The target is the bacterial thiamine biosynthesis protein ThiS.

Target sequence: MQVYINGETKIFPEDVLNLYQLLQLLELEPEQAGIAVALDRRVIHRQLWPTTEVFSGCQVEIVRAVQGG

Starting minibinder sequence: PSKKEKLTALAEKIIDDYIALRKAGLIDEKDAKKFAADMVDVIAQFPIDLDEARKMHKKAKKIEKGDSKKRDELLNLLRAQ

The two are predicted to dock like this:
Amino acid sequence: MQVYINGETKIFPEDVLNLYQLLQLLELEPEQAGIAVALDRRVIHRQLWPTTEVFSGCQVEIVRAVQGG
Amino acid sequence: PSKKEKLTALAEKIIDDYIALRKAGLIDEKDAKKFAADMVDVIAQFPIDLDEARKMHKKAKKIEKGDSKKRDELLNLLRAQ
């Protein structure tokens, strides 16, 4: 599937993903504090990530409190 | 107490504790990182769209950097949800 993440196109071999799995594939720790996710411009509560499906063409915005160095 | 009231009270405590420690000269980079992470987590629990979230995060970032005048602006945005 093709997903837009923070304005960049990412291609994944999976046909079905949830937000929790997507974060893991992006090498983020979904259980770590300071991560927020919006799907198609709606903020998705962390408890909903494992049950929120991502489809080709979805726009995902990921906000992290801690930035790389 | 409602979920919104609890979340707003939590946000107020996070902000006020950080401002107090900063004014006392008792914060380091670790405290600032914890404040930033706590604000990302608490803001994400409100039923908001991306535009509203970005406004709130911008104000939280200014508080982190020492602009305590943004406290009331941010809390008013959260209370309006």
């Amino acid at each position: 599937m093709q997903v837009y993440i923070n304005g960049e196109t990412k291609i994944f071999p999976e046909d079905v993903l949830n937000l929790y799995q997507l974060l893991q594939l992006l090498e983020l720790e979904p259980e770590q504090a300071g991560i927020a996710v919006a799907l198609d411009r709606r903020v998705i509560h962390r408890q909903l990530w494992p049950t929120t499906e991502v489809f080709s063409g979805c726009q995902v915005e990921i906000v992290r409190a801690v930035q790389g160095g | 107490p409602s979920k919104k009231e609890k979340l707003t009270a939590l946000a107020e405590k996070i902000i006020d504790d950080y401002i107090a420690l900063r004014k006392a000269g008792l914060i380091d980079e670790k405290d600032a990182k914890k404040f930033a992470a706590d604000m990302v987590d608490v803001i994400a629990q409100f039923p908001i769209d991306l535009d509203e979230a970005r406004k709130m995060h911008k104000k939280a970032k200014k508080i982190e950097k020492g602009d305590s005048k943004k406290r009331d602006e941010l809390l008013n945005l959260l209370r309006a949800q």

All structures and binding effects described here are computed predictions, not measurements.

Round 1 combines p.Leu21Gly and p.Asp49Thr. The binder with both substitutions is predicted to bind ThiS more avidly than its parent, the starting design. Position 21, in helix 1, has no stable target contact before or after. In the loop between helices 2 and 3, Asp49 only grazes target Arg41 and Val43, whereas Thr49 rests against target Arg42. Binder Leu50 also gains packing against target Ala38. The loop change seems the likelier cause, but neither substitution is tested alone. Both pass into the new parent.

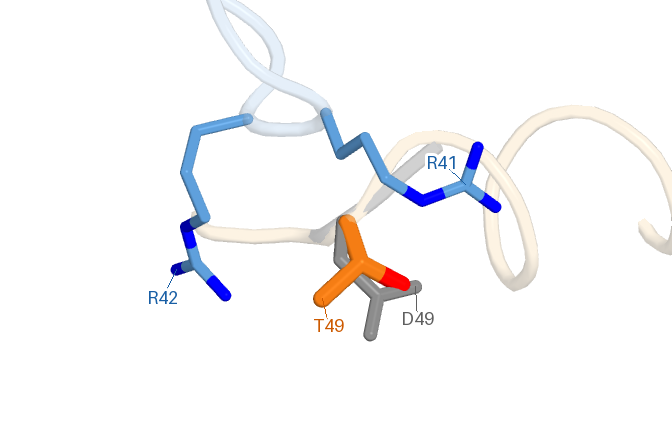
The p.Asp49Thr site, with the old side chain in gray, the new one in orange, and target Arg41 and Arg42 in blue. These views use one predicted model apiece and draw its polar contacts as dashes; the text counts only contacts that most of the models share.

Round 2 tests p.Asp31Lys. The modelled interaction between ThiS and this variant benefits relative to the parent. The substitution reverses a charge in helix 2, yet neither side chain makes lasting contact with the target, so the contacts do not explain the gain. Lys31 is carried forward.

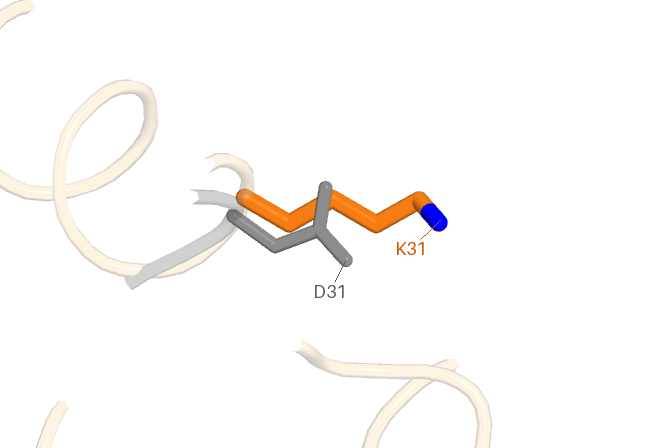
The p.Asp31Lys site, with no target residue near enough to draw.

In round 3, p.Ile48Lys is predicted to weaken binding sharply. The parent's loop residue Ile48 packs against target Val43, and their backbones share a hydrogen bond. The lysine variant cannot be placed reliably on the target, so its contacts are unknown. A flexible, charged side chain is probably a poor replacement for a branched hydrocarbon beside valine. Ile48 stays.

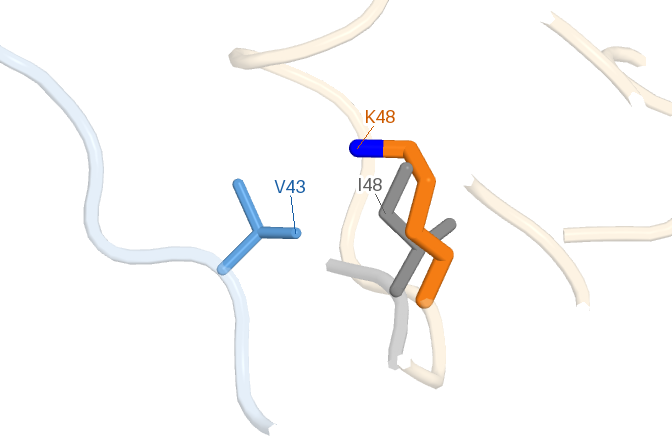
The p.Ile48Lys variant laid onto the parent's pose, beside target Val43.

Round 4 introduces p.Leu50Tyr. Predicted affinity stands far below that of the parent. In helix 3, Leu50 lies against target Ala38, Arg41 and Glu61 and forms a backbone-to-backbone hydrogen bond with Arg41. Tyr50 keeps all of this, while the salt bridge from binder Arg54 to target Glu61 disappears. These contacts do not readily explain so large a drop; one possibility is that the site accommodates tyrosine's polar hydroxyl poorly. The parent keeps leucine.

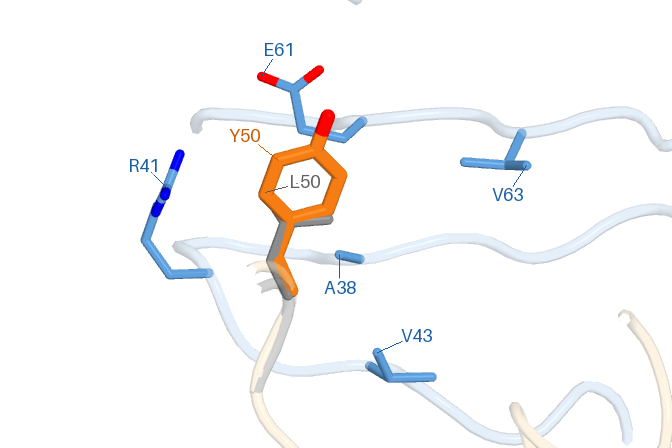
The p.Leu50Tyr site among target Ala38, Arg41, Val43, Glu61 and Val63.

Round 5 checks p.Ala44Val in silico; it looks like a major downgrade in predicted binding. Ala44, in helix 2, sits just within reach of target Ala36, Val43 and His45. With valine there, no trustworthy bound arrangement emerges. The likely reading is that the gap fits a methyl group but is too tight for a branched side chain, which also suits a helix less well. The substitution is dropped.

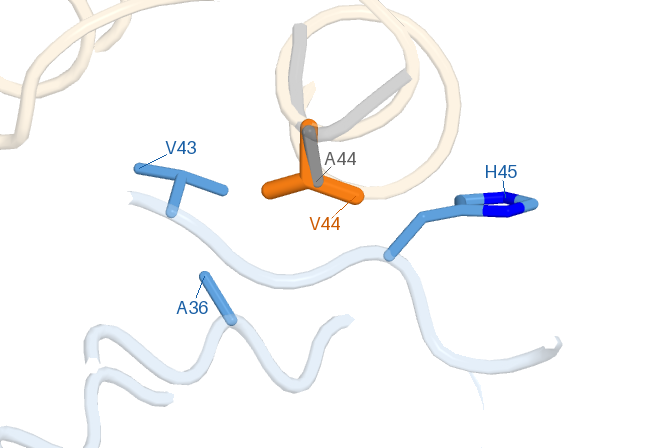
The p.Ala44Val site with target Ala36, Val43 and His45.

In round 6, the binder with p.Arg54Lys is expected to bind about as avidly as the parent. Arg54, in helix 3, forms a salt bridge with target Glu61. The shorter lysine keeps the positive charge but holds no persistent target contact. The bridge therefore appears to contribute little, and its loss alone is unlikely to explain round 4. Arg54 remains.

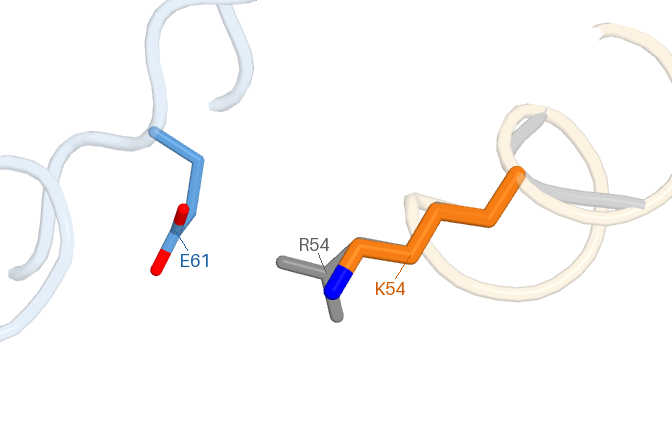
The p.Arg54Lys site with target Glu61.

Round 7 tries p.Ile48Trp. The computed interaction with ThiS suffers badly. Trp48 retains the backbone hydrogen bond to target Val43 but loses isoleucine's packing against that residue. Taken with the lysine result, this suggests that the loop needs a nonpolar side chain of suitable shape, and that the backbone bond cannot make up for a poorly fitting ring. The parent is unchanged.

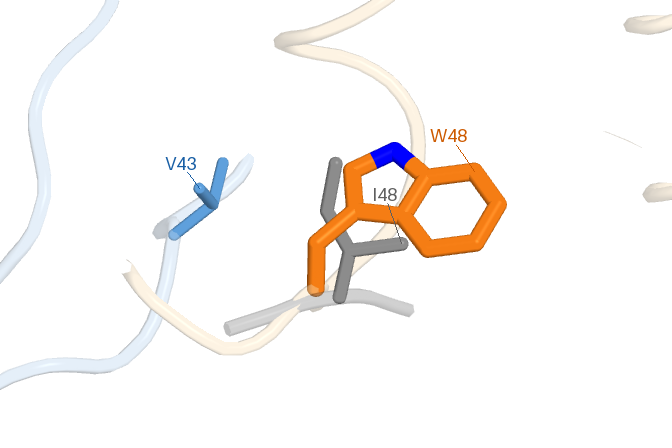
The p.Ile48Trp site next to target Val43.

In round 8, p.Ala53Phe is predicted to strengthen binding greatly. Ala53, in helix 3, only brushes target Val43. Phe53 reaches target Ala36, Val43 and Val63 and packs against them, and binder Gln45 gains a hydrogen bond to target His45. The ring plausibly fills space that alanine leaves empty, shielding a patch of small hydrophobic side chains from water. This variant becomes the parent.

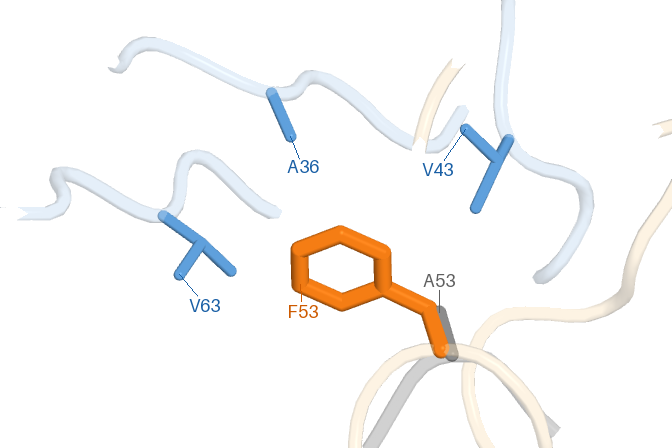
The p.Ala53Phe site with target Ala36, Val43 and Val63.

Round 9 makes p.Pro1Met. Computed affinity stands level with that of the new parent. Neither proline nor methionine at the binder's amino terminus engages the target in any sustained way, consistent with a position outside the interface. Pro1 is retained.

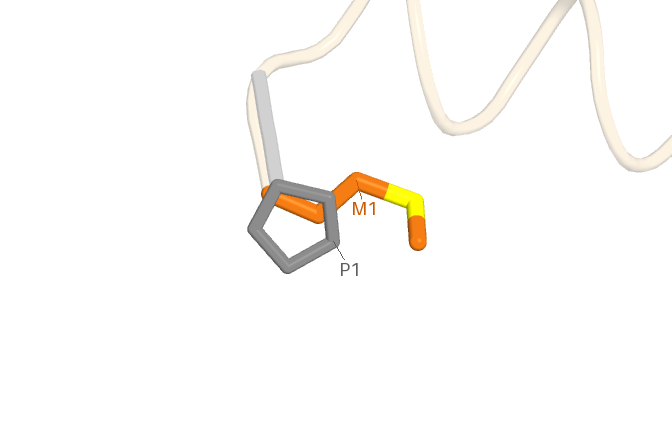
The p.Pro1Met site, with no target residue close enough to show.

Round 10 checks p.Asp41Val; modelled binding takes a steep step down from the parent. Asp41, in helix 2, packs against target Ala33, accepts a hydrogen bond from the backbone of target Gly34 and forms a salt bridge with target Arg46. Val41 preserves only the Ala33 contact. Its side chain has no polar atoms, so it probably leaves those target groups without a partner. Asp41 stays.

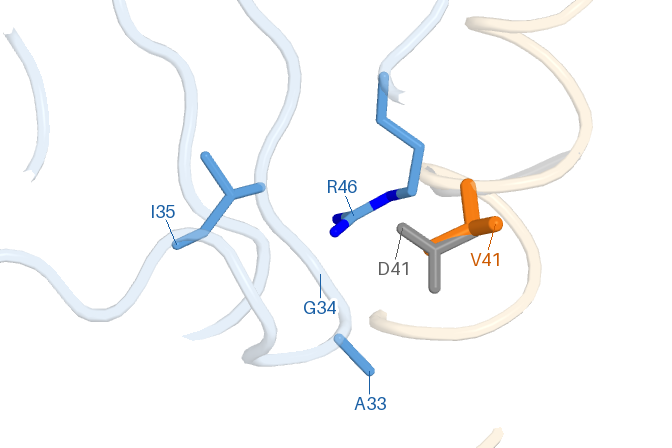
The p.Asp41Val site with target Ala33, Gly34, Ile35 and Arg46.

Round 11 pairs p.Thr8Val with p.Arg54Lys. This binder is predicted to hold ThiS about as tightly as the parent does. Position 8, in helix 1, has no steady partner on the target with either residue. Arg54 now both packs against target Glu61 and forms a salt bridge with it, while Lys54 keeps just the bridge. The extra packing seems dispensable, and neither substitution is kept.

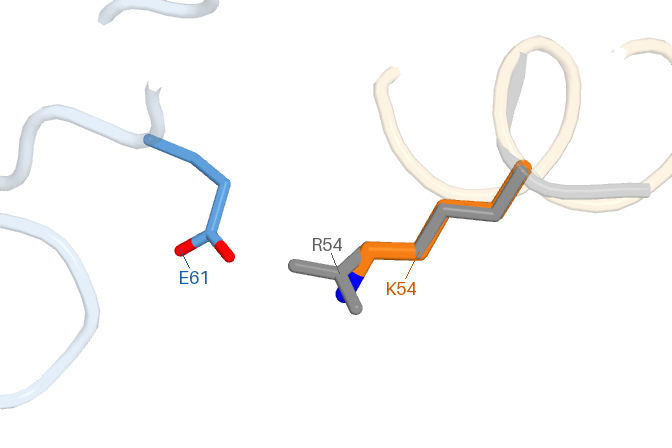
The p.Arg54Lys site of the paired variant, with target Glu61.

Round 12 combines p.Ala37Val and p.Asp41Gln, both in helix 2. The predicted interaction with the target is essentially unaffected. Val37 leans on target Ala33 as alanine does. Gln41 keeps the Ala33 packing and the hydrogen bond to the target Gly34 backbone, and it replaces the salt bridge to target Arg46 with a hydrogen bond. Nearby, binder Ala44 settles against target Ala36, binder Val40 loses its packing with target Ile35 and Ala36, and binder Gln45 loses its hydrogen bond to target His45.

Set beside round 10, this suggests that hydrogen bonding matters more than negative charge at position 41, although compensation by Val37 cannot be excluded. The pair is not carried forward.

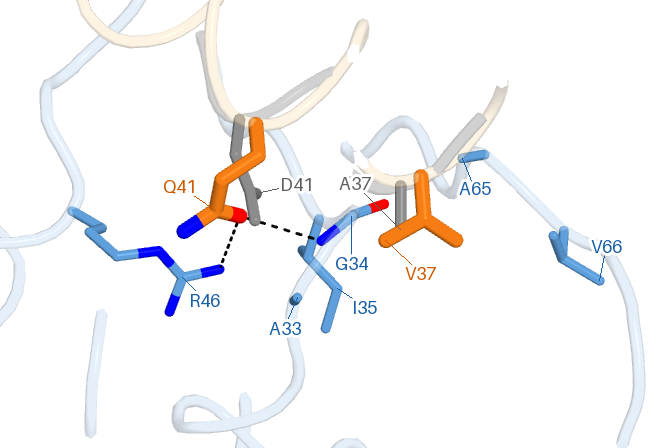
The p.Asp41Gln and p.Ala37Val sites with target Ala33, Gly34, Ile35, Arg46, Ala65 and Val66.

In round 13, p.Asp51Trp together with p.Arg54Asn is predicted to leave binding about the same. In the parent's helix 3, Asp51 forms a salt bridge with target Arg41, and Arg54 pairs with and lies against target Glu61. Neither replacement maintains a target contact. These charge pairs may add little because water competes well for charged groups at a protein surface. The parent stands.

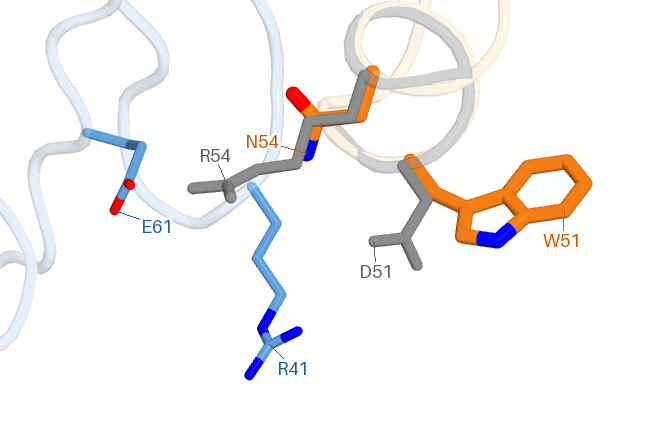
The p.Arg54Asn and p.Asp51Trp sites with target Arg41 and Glu61.

Round 14 applies p.Arg54Lys alone to the Phe53-containing parent. Expected affinity is on a par with the parent's. As in round 11, lysine maintains the salt bridge to target Glu61 and gives up arginine's packing there. With Thr8 untouched, the result supports reading this exchange as neutral in its own right. Arginine is retained.

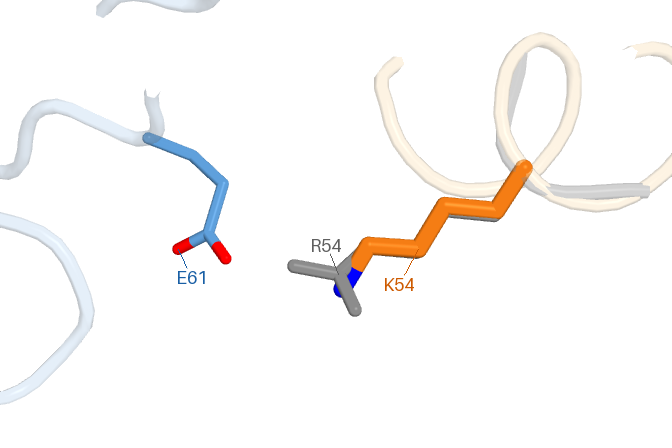
The lone p.Arg54Lys substitution beside target Glu61.

Round 15 checks p.Leu50Phe in silico; for predicted binding, it looks like a wash. Phe50 preserves leucine's packing against target Ala38, Arg41 and Glu61 and the backbone hydrogen bond with Arg41. It also reaches target Val63, while binder Arg54 loses its salt bridge to Glu61. Since an aromatic ring is tolerated, the hydroxyl becomes a stronger suspect for tyrosine's result in round 4, though the two parents differ at position 53. Leu50 stays.

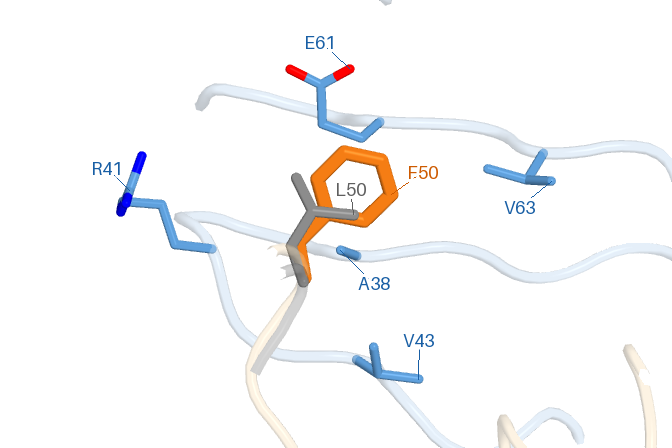
The p.Leu50Phe site among target Ala38, Arg41, Val43, Glu61 and Val63.

In round 16, the binder with p.Ala36Leu is expected to bind as avidly as the parent. Binder position 36, in helix 2, only skims target Ala65 as either alanine or leucine. The added hydrophobic bulk apparently finds no further surface to cover, and the substitution is set aside.

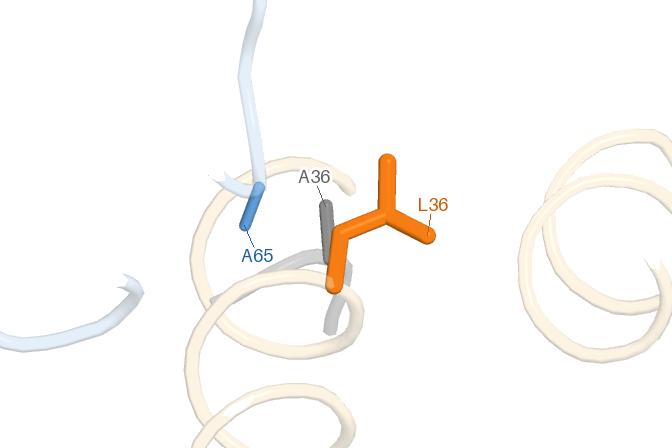
The binder's p.Ala36Leu site near target Ala65.

Round 17 tests p.Asp51Pro. The modelled interaction with ThiS is largely unaffected. The salt bridge from Asp51 to target Arg41 gives way to packing of the proline ring against the same residue. Proline often disrupts helices, but this position lies near the start of helix 3, where it is generally easier to accommodate. The parent keeps Asp51.

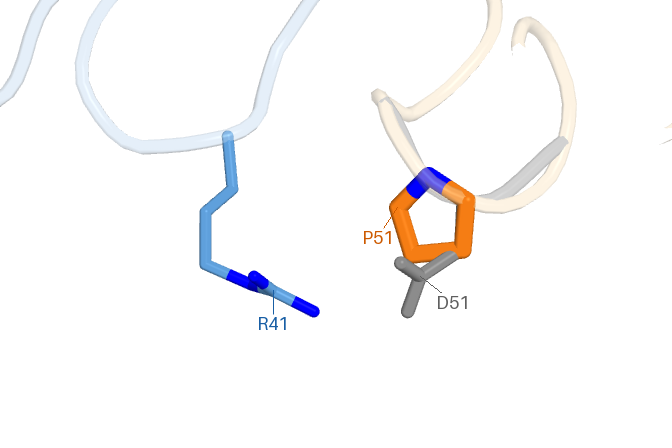
The p.Asp51Pro site with target Arg41.

The best design overall is the round 8 variant, which carries p.Leu21Gly, p.Asp31Lys, p.Asp49Thr and p.Ala53Phe. It ranks far above the starting design in predicted binding, and its interface is modelled with confidence.

Final sequence: PSKKEKLTALAEKIIDDYIAGRKAGLIDEKKAKKFAADMVDVIAQFPITLDEFRKMHKKAKKIEKGDSKKRDELLNLLRAQ

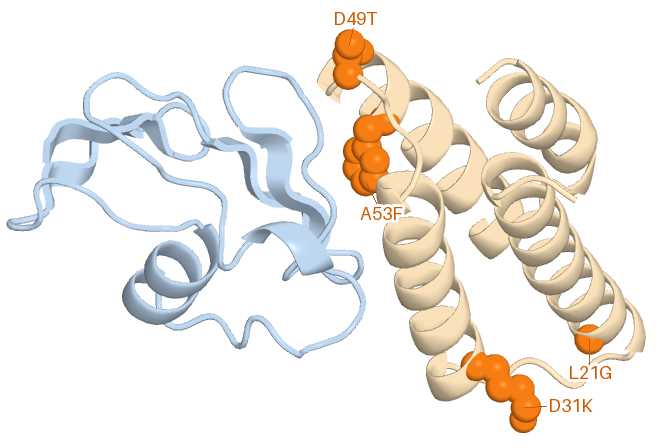
The whole final complex, with ThiS in pale blue, the binder in pale orange and the side chains that differ from the start as orange spheres.

Against ThiS, the predictions favor an interface built from binder helix 2, helix 3 and the loop between them. The clearest gain comes from a large hydrophobic side chain, phenylalanine, at position 53, covering target Ala36, Val43 and Val63. Beside it, they favor isoleucine at 48 and leucine or phenylalanine at 50, with backbones hydrogen-bonded to target Val43 and Arg41, respectively. In helix 2, position 44 does better small, and position 41 appears to need a polar group that can bond to the target's Gly34 backbone and Arg46: aspartate, or glutamine as tested alongside Val37.

Binder Val40 covers target Gly34, Ile35, Ala36 and Ala65, while binder Lys33 and Gln45 meet target Val66 and His45, respectively, but no round varies these positions. Lys31 and the combination of Gly21 with Thr49 are also favored, for less certain reasons. The salt bridges from positions 51 and 54 look optional. The predictions argue most strongly against lysine or tryptophan at 48, tyrosine at 50, and valine at either 41 or 44.